Editing a minibinder against the RelE toxin

The target is the mRNA-degrading endonuclease RelE of the RelBE toxin-antitoxin system from Stackebrandtia albiflava: MVRFAVRFTGSAARTRDDLPGPARRALDDLVERLASDPFLGGAPAEAAAEHSATFGRGGVLEYAVHTRLTTVSVIRIVYMG

The starting design is a helical minibinder of 79 residues: PRRRRRRRRLLALLDSAAGLLRRGHARRAVRFLRRAAEVLREMRRDGDDPRLYRFASRFFRRFFRRFRSIVPPFFRRLA

Predicted complex (target, then binder):
Amino acid sequence: MVRFAVRFTGSAARTRDDLPGPARRALDDLVERLASDPFLGGAPAEAAAEHSATFGRGGVLEYAVHTRLTTVSVIRIVYMG
Amino acid sequence: PRRRRRRRRLLALLDSAAGLLRRGHARRAVRFLRRAAEVLREMRRDGDDPRLYRFASRFFRRFFRRFRSIVPPFFRRLA
């Protein structure tokens, strides 16, 4: 059982903190899924490769997976509520 | 790598547009959305990332509905 740490860059953290409740809850659900499986059921990509995933009705998360460090770095959150 | 750079460019453009919209600068946001629309057409043509394409299309439909008076005709064909 390997759980990834999910970390947010400064700008991504600011966007996260400004999300309205429903969008934030959807983001939190996606974060939990990434912590459990950073490839979301897909084939593992190269380490540190950039990935994206959607959340809620208007959000996209851009992130990198650092497999050796068991860490997901969230680079960008795009939200249009 | 070309797909990854294109994806990064699209997300950066959408992020800039979203930020401008939150600040009330919808006219400025159109410039970023025009560039994003060009990227989306390339992605659709090449079959790059269908999930991201669907997300961005919903983004444009929401924008078109809210800001119809300032949307260039060019954008409207994407929706």

The site lies across the target's strands and adjoining loops. It offers nonpolar V60, V78 and M80, charged E50, E62 and R76, and a glycine-rich stretch following T54. From the binder's first helix, R7 hydrogen-bonds to the backbone of E50, R8 forms a salt bridge with E50, L11 rests on V60 and E62, D15 pairs with R76, and L21 meets M80. From its third helix, F55 covers T54, G58, G59 and V60, while F59 lies against M80.

Nothing here was measured: every structure and outcome comes from a predictive model. Each mutant is compared with the parent sequence, the best design up to that point. Edits always refer to the binder.

Q: What happens with L11I, S16R, L21A and F55Y?

A: The mutant is predicted to be harmful, and the model cannot place it reliably on the target. The edits reshape the leucine on target V60 and E62, shorten the one on M80, and add a hydroxyl to the ring over the glycines. Binder S16 had no lasting contact. Disturbed packing is plausible, but no single edit can be blamed.

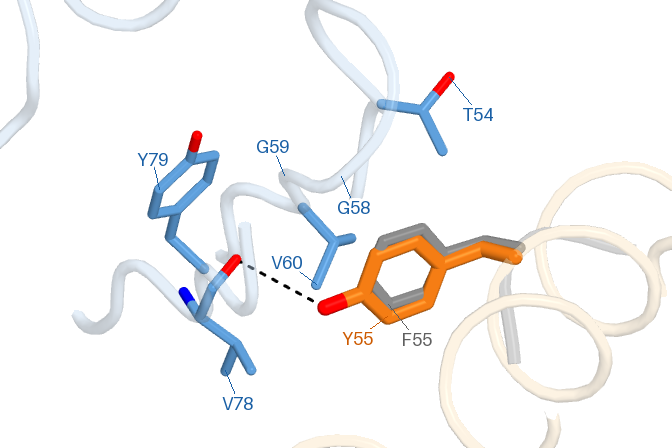
F55Y near target T54, G58, G59 and V60, with the old side chain gray, the new one orange and target residues blue. In every panel, a dashed line is a polar contact in that particular model; the text follows the consensus of the predictions, so the two can differ.

Q: How about A12G, D15Q, A26E and F55Y?

A: This set is predicted to be harmful, leaving no dependable binding mode. Binder A12 only grazed target R76, and A26 had no regular partner. Neutral glutamine cannot reproduce D15's salt bridge to R76, which may contribute. The starting design remains the parent sequence.

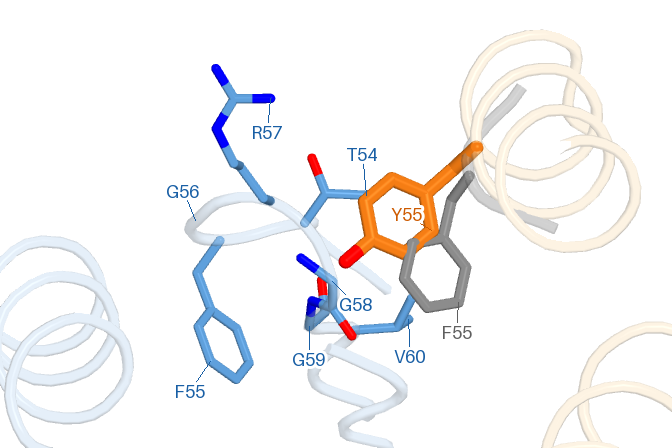
F55Y beside target residues T54 through V60.

Q: What do A12G, A18V, F55Y and S57R do together?

A: They are predicted to be very helpful, and all four enter the parent sequence. Binder Y55 keeps the contacts with target T54, G58 and G59, trades V60 for R57, and hydrogen-bonds to the backbone of G56. Binder positions 12 and 18 still only brush target R76 and Y79, and position 57 still has no steady partner.

Elsewhere, binder R7 gains a hydrogen bond to target S52, R51 settles against T54, and R58 bonds to the backbone of target R57. Tyrosine suits exposed backbone chemically, but F55Y was also in both earlier mutants, so the credit belongs to the combination.

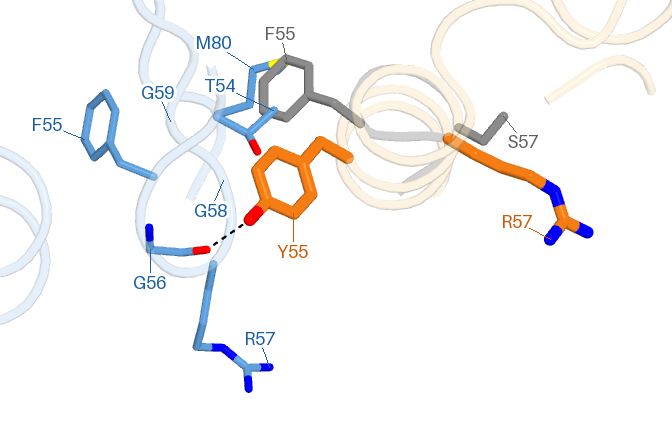
F55Y and S57R with target residues T54 through G59 and M80.

Q: What follows from L11F, G12M, L14I and R58E?

A: The predicted effect is very harmful, with no trustworthy complex. Phenylalanine may crowd the space binder L11 filled on target V60 and E62, and glutamate cannot donate R58's hydrogen bond to the target backbone. Binder G12 and L14 made only glancing contacts. The causes cannot be separated.

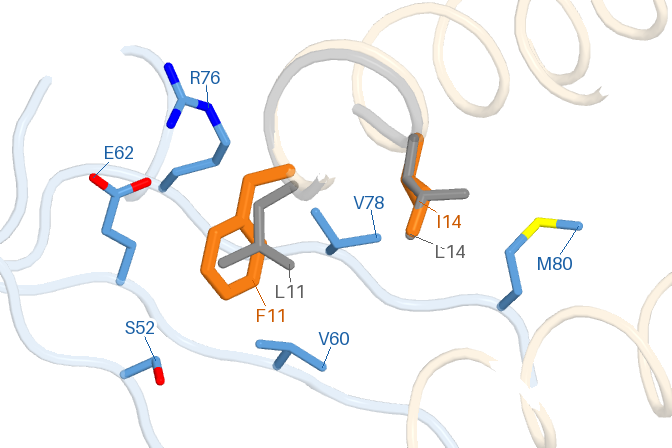
L11F and L14I near target V60, E62, R76, V78 and M80.

Q: And L14I with R58Y?

A: This pair is also predicted to be very harmful, and the binder's placement becomes uncertain. Binder L14 lightly touched target V78 and M80, while R58 reached the backbone of target R57. Isoleucine branches closer to the main chain than leucine and favors helices less; tyrosine lacks arginine's charge and flexibility. Either change could matter.

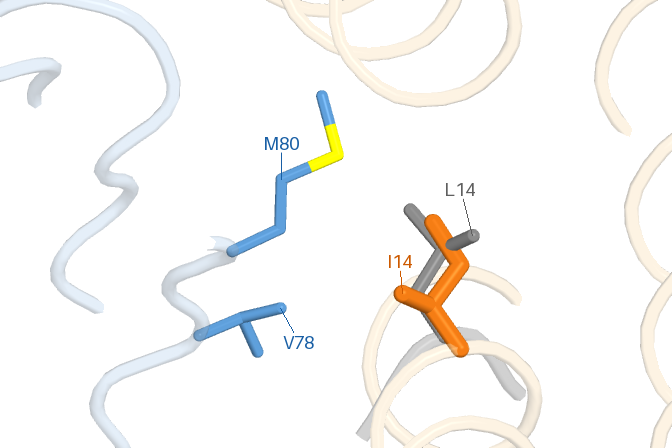
L14I beside target V78 and M80.

Q: How does the binder respond to R22W and R51N?

A: The edits are predicted to be strongly harmful, and no convincing pose emerges. Binder R22 only skimmed target Y79, where tryptophan adds considerable bulk. Binder R51 lay against target T54 and hydrogen-bonded to it. Asparagine may be too short to do the same, though the pairing leaves that unproven.

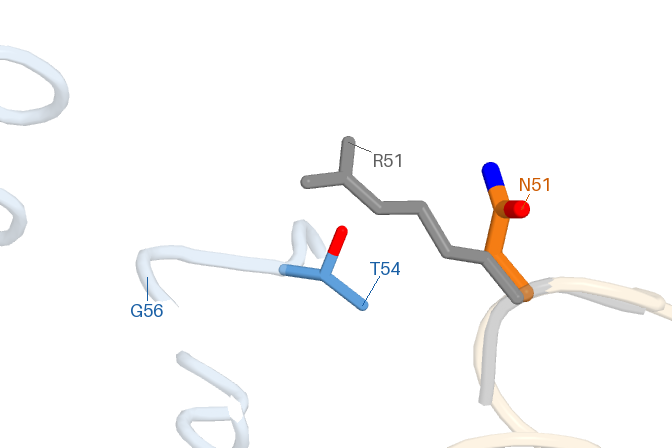
R51N near target T54 and G56, overlaid on the parent sequence's pose.

Q: What does R7M do alone?

A: It is predicted to be very harmful. Binder R7 leaned on target S52 and hydrogen-bonded to it; with methionine, the model no longer finds a reliable arrangement. Methionine preserves much of the length but neither the charge nor the hydrogen-bond donors. Since this is the only edit, we can infer that arginine's polar tip probably matters here.

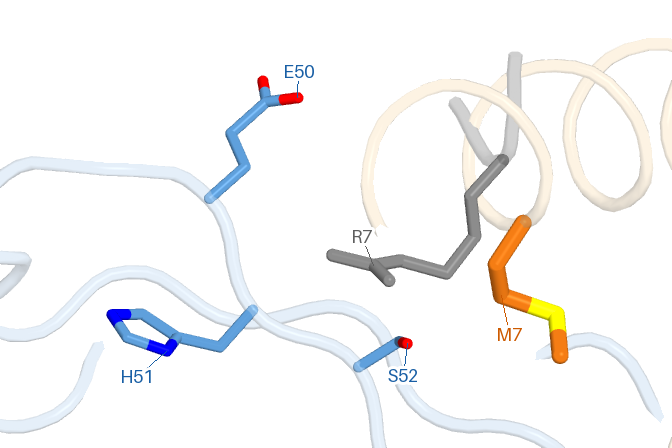
R7M next to target E50, H51 and S52.

Q: What comes of L14A, V18H, Y55Q and F59E?

A: Together they are predicted to be very harmful, with no clear docking position. The binder loses the ring over target T54 and the glycine stretch, and exchanges the ring on M80 for a charge. The light contacts at binder positions 14 and 18 are altered too. Removing so much nonpolar surface is a likely explanation.

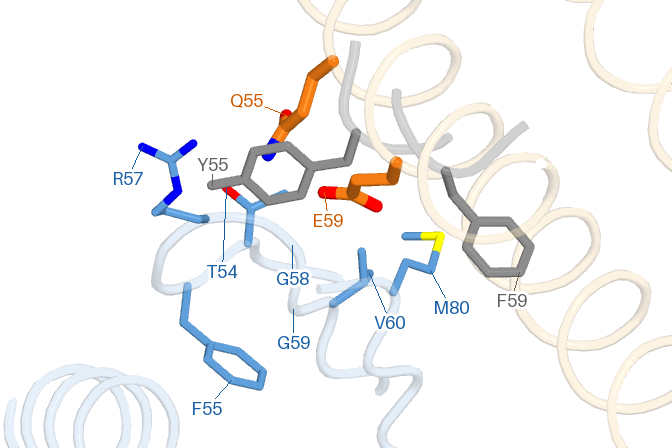
Y55Q and F59E near target T54, G58, V60 and M80, overlaid on the parent sequence's pose.

Q: What about L11Q, D15F, Y55Q and F59V?

A: Again the edits are predicted to be very harmful, and the complex cannot be modelled with confidence. Polar glutamines replace the side chains on target V60 and the glycines, phenylalanine removes the charge facing R76, and valine offers M80 less surface. Each is a plausible mismatch, but none is tested alone.

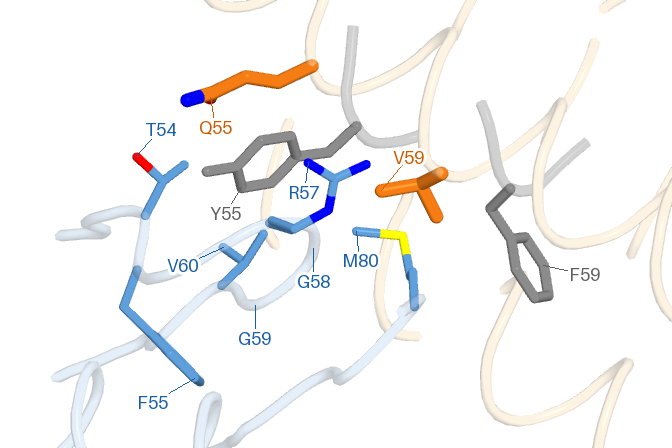
Y55Q and F59V near target T54, G58, V60 and M80, overlaid on the parent sequence's pose.

Q: How do L14V, R51L, A56V and R62K fare?

A: They are predicted to be harmful, although the binder keeps a defined pose. Binder V14 sits more firmly on target V78 and M80, and V56 more firmly on M80. However, L51 touches target T54 without the former hydrogen bond, and K62 loses arginine's bonds to the backbone of M80 and G81. The added packing apparently does not repay the lost polar contacts.

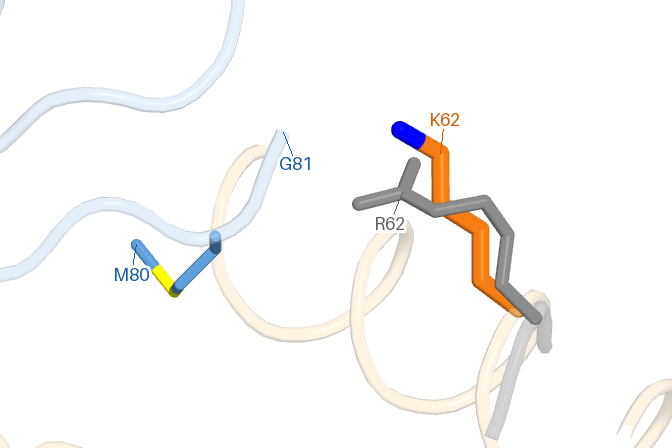
R62K beside target M80 and G81.

Q: What is the effect of L11I by itself?

A: This small edit is predicted to be very harmful. Binder I11 still meets target V60 but loses E62. The effect spreads: binder R7 loses its bond to target S52, R51 its packing on T54, and Y55 its contact with target R57. Leucine and isoleucine have the same atoms, so shape is the likely cause, with the earlier branch perhaps shifting how the helix sits.

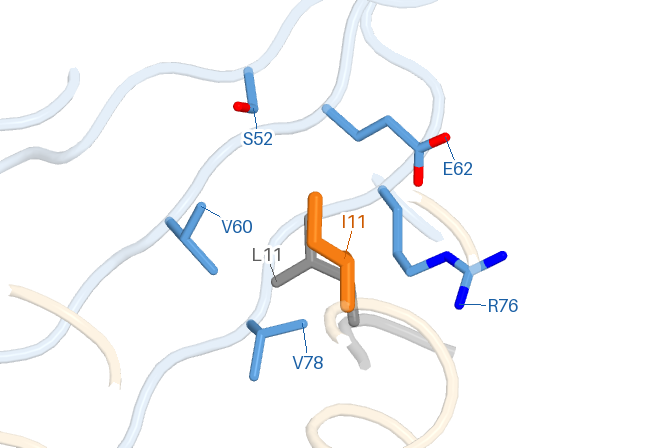
L11I among target S52, V60, E62, R76 and V78.

Q: And Y55L by itself?

A: It is predicted to be helpful and is carried into the parent sequence. Binder L55 keeps target T54 and G58 and now reaches V60 and M80. It gives up target R57, G59 and the hydrogen bond to G56, while binder R51 loosens from T54. Fitting against the nonpolar side chains seems to be worth more here than tyrosine's hydrogen bond.

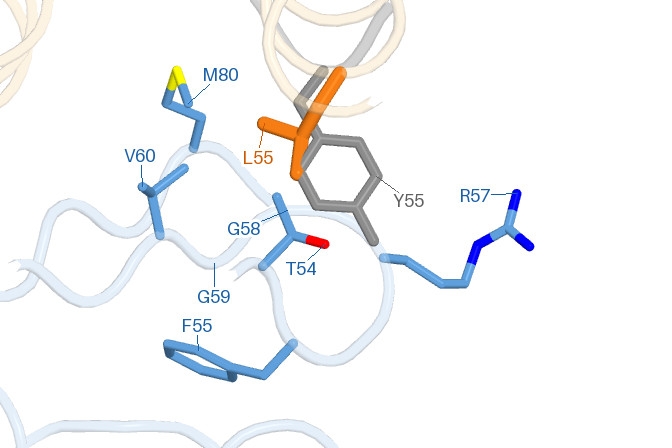
Y55L with target T54, R57, G58, G59, V60 and M80.

Q: What results from L11I, F32H, E42L and L55Y?

A: The combination is predicted to be very harmful, and its pose is unreliable. Binder L11 now lay on target V60, E62 and V78, and L55 spanned V60 and M80. Both replacements were less favorable in single-edit comparisons, which may be explanation enough. Binder F32 and E42, in the second helix, had no consistent target contact, so contacts say nothing of their part.

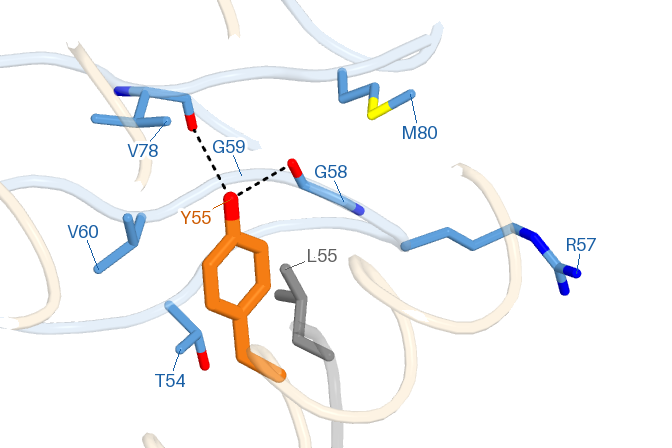
L55Y near target T54, G58, V60, V78 and M80.

Q: Where do R8Y, L14V, D15A and L55Y lead?

A: They are predicted to be severely harmful, with no settled complex. Binder R8 and D15 held salt bridges to target E50 and R76, and neither replacement is charged. The leucines at binder positions 14 and 55, both against target M80, change as well. Lost charge pairing is a reasonable suspect, though not an isolated one.

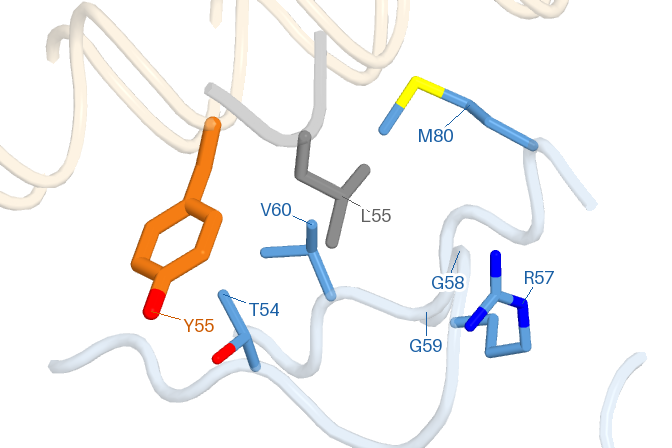
L55Y near target T54, G58, V60 and M80, overlaid on the parent sequence's pose.

Q: What happens with L14K and F59H?

A: The pair is predicted to be very harmful, and the model offers no firm placement. Binder L14 and F59 both pressed against target M80. Charged lysine and polar histidine are probably poor partners for its greasy side chain.

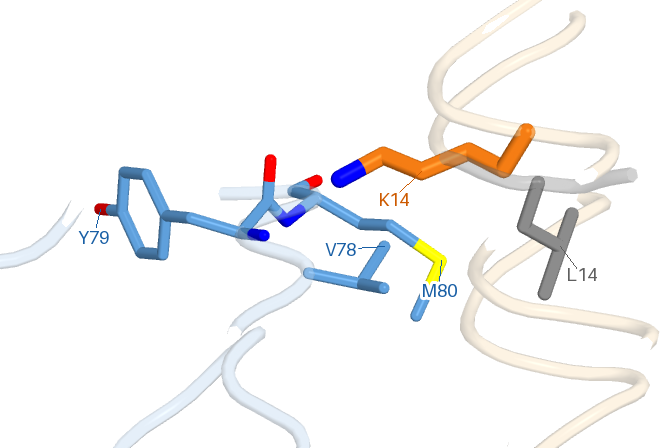
L14K near target V78, Y79 and M80, overlaid on the parent sequence's pose.

Q: What do D15E and R51E bring?

A: They are predicted to be helpful, and both are kept. Binder E15 preserves the salt bridge to target R76 and the packing on R76 and V78, with a longer side chain. Binder E51 hydrogen-bonds to target T54, which R51 by now only grazed. That bond may help, as may trimming this arginine-rich binder's positive charge, but the two edits share the credit.

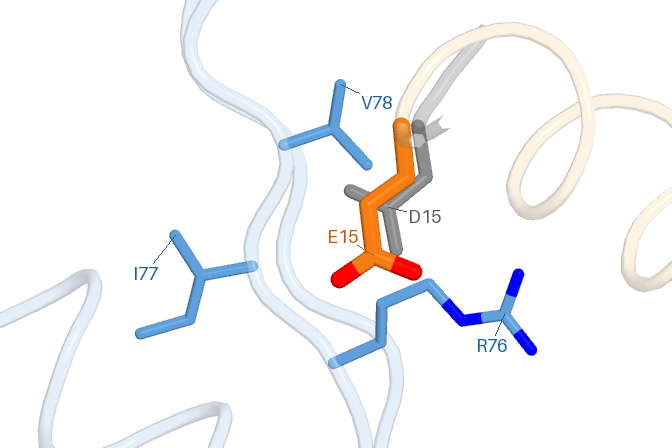
D15E beside target R76, I77 and V78.

This last mutant is the best design overall. It carries A12G, D15E, A18V, R51E, F55L and S57R relative to the start, and is predicted to be far better, with a confidently modelled interface: PRRRRRRRRLLGLLESAVGLLRRGHARRAVRFLRRAAEVLREMRRDGDDPELYRLARRFFRRFFRRFRSIVPPFFRRLA

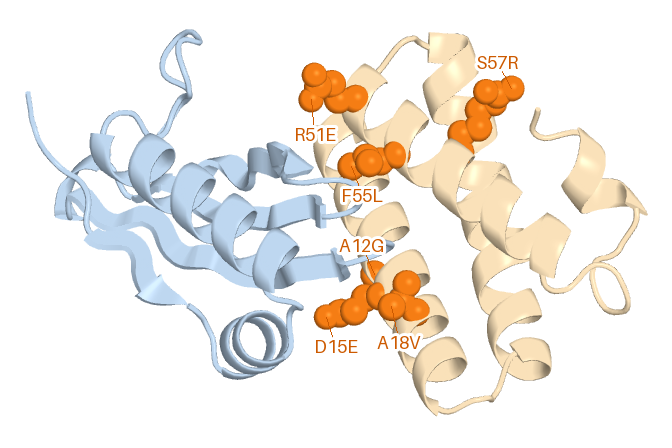
The final complex, with the target pale blue, the binder pale orange and side chains that differ from the start as orange spheres.

What does this target want from a binder? The predictions favor a nonpolar center: leucine at binder position 11 on target V60 and E62, leucine at 55 on T54, G58 and V60, L52 alongside on V60, and L14 and F59 on M80. Around it they favor matched polar partners: binder R7 for target S52 and the E50 backbone, R8 for E50, an acid at 15 for R76, glutamate at 51 for T54, and R62 for the M80 backbone. Binder R58 ends up close to the like-charged target R57, a possible weak spot, although both mutants replacing it fared much worse.

Single edits give the firmest advice: keep arginine at 7, avoid isoleucine at 11, and prefer leucine to tyrosine at 55. On the weaker evidence of combined edits, the predictions also disfavor polar side chains against target M80, removing the charges that face E50 and R76, and trading hydrogen bonds at the rim for extra packing.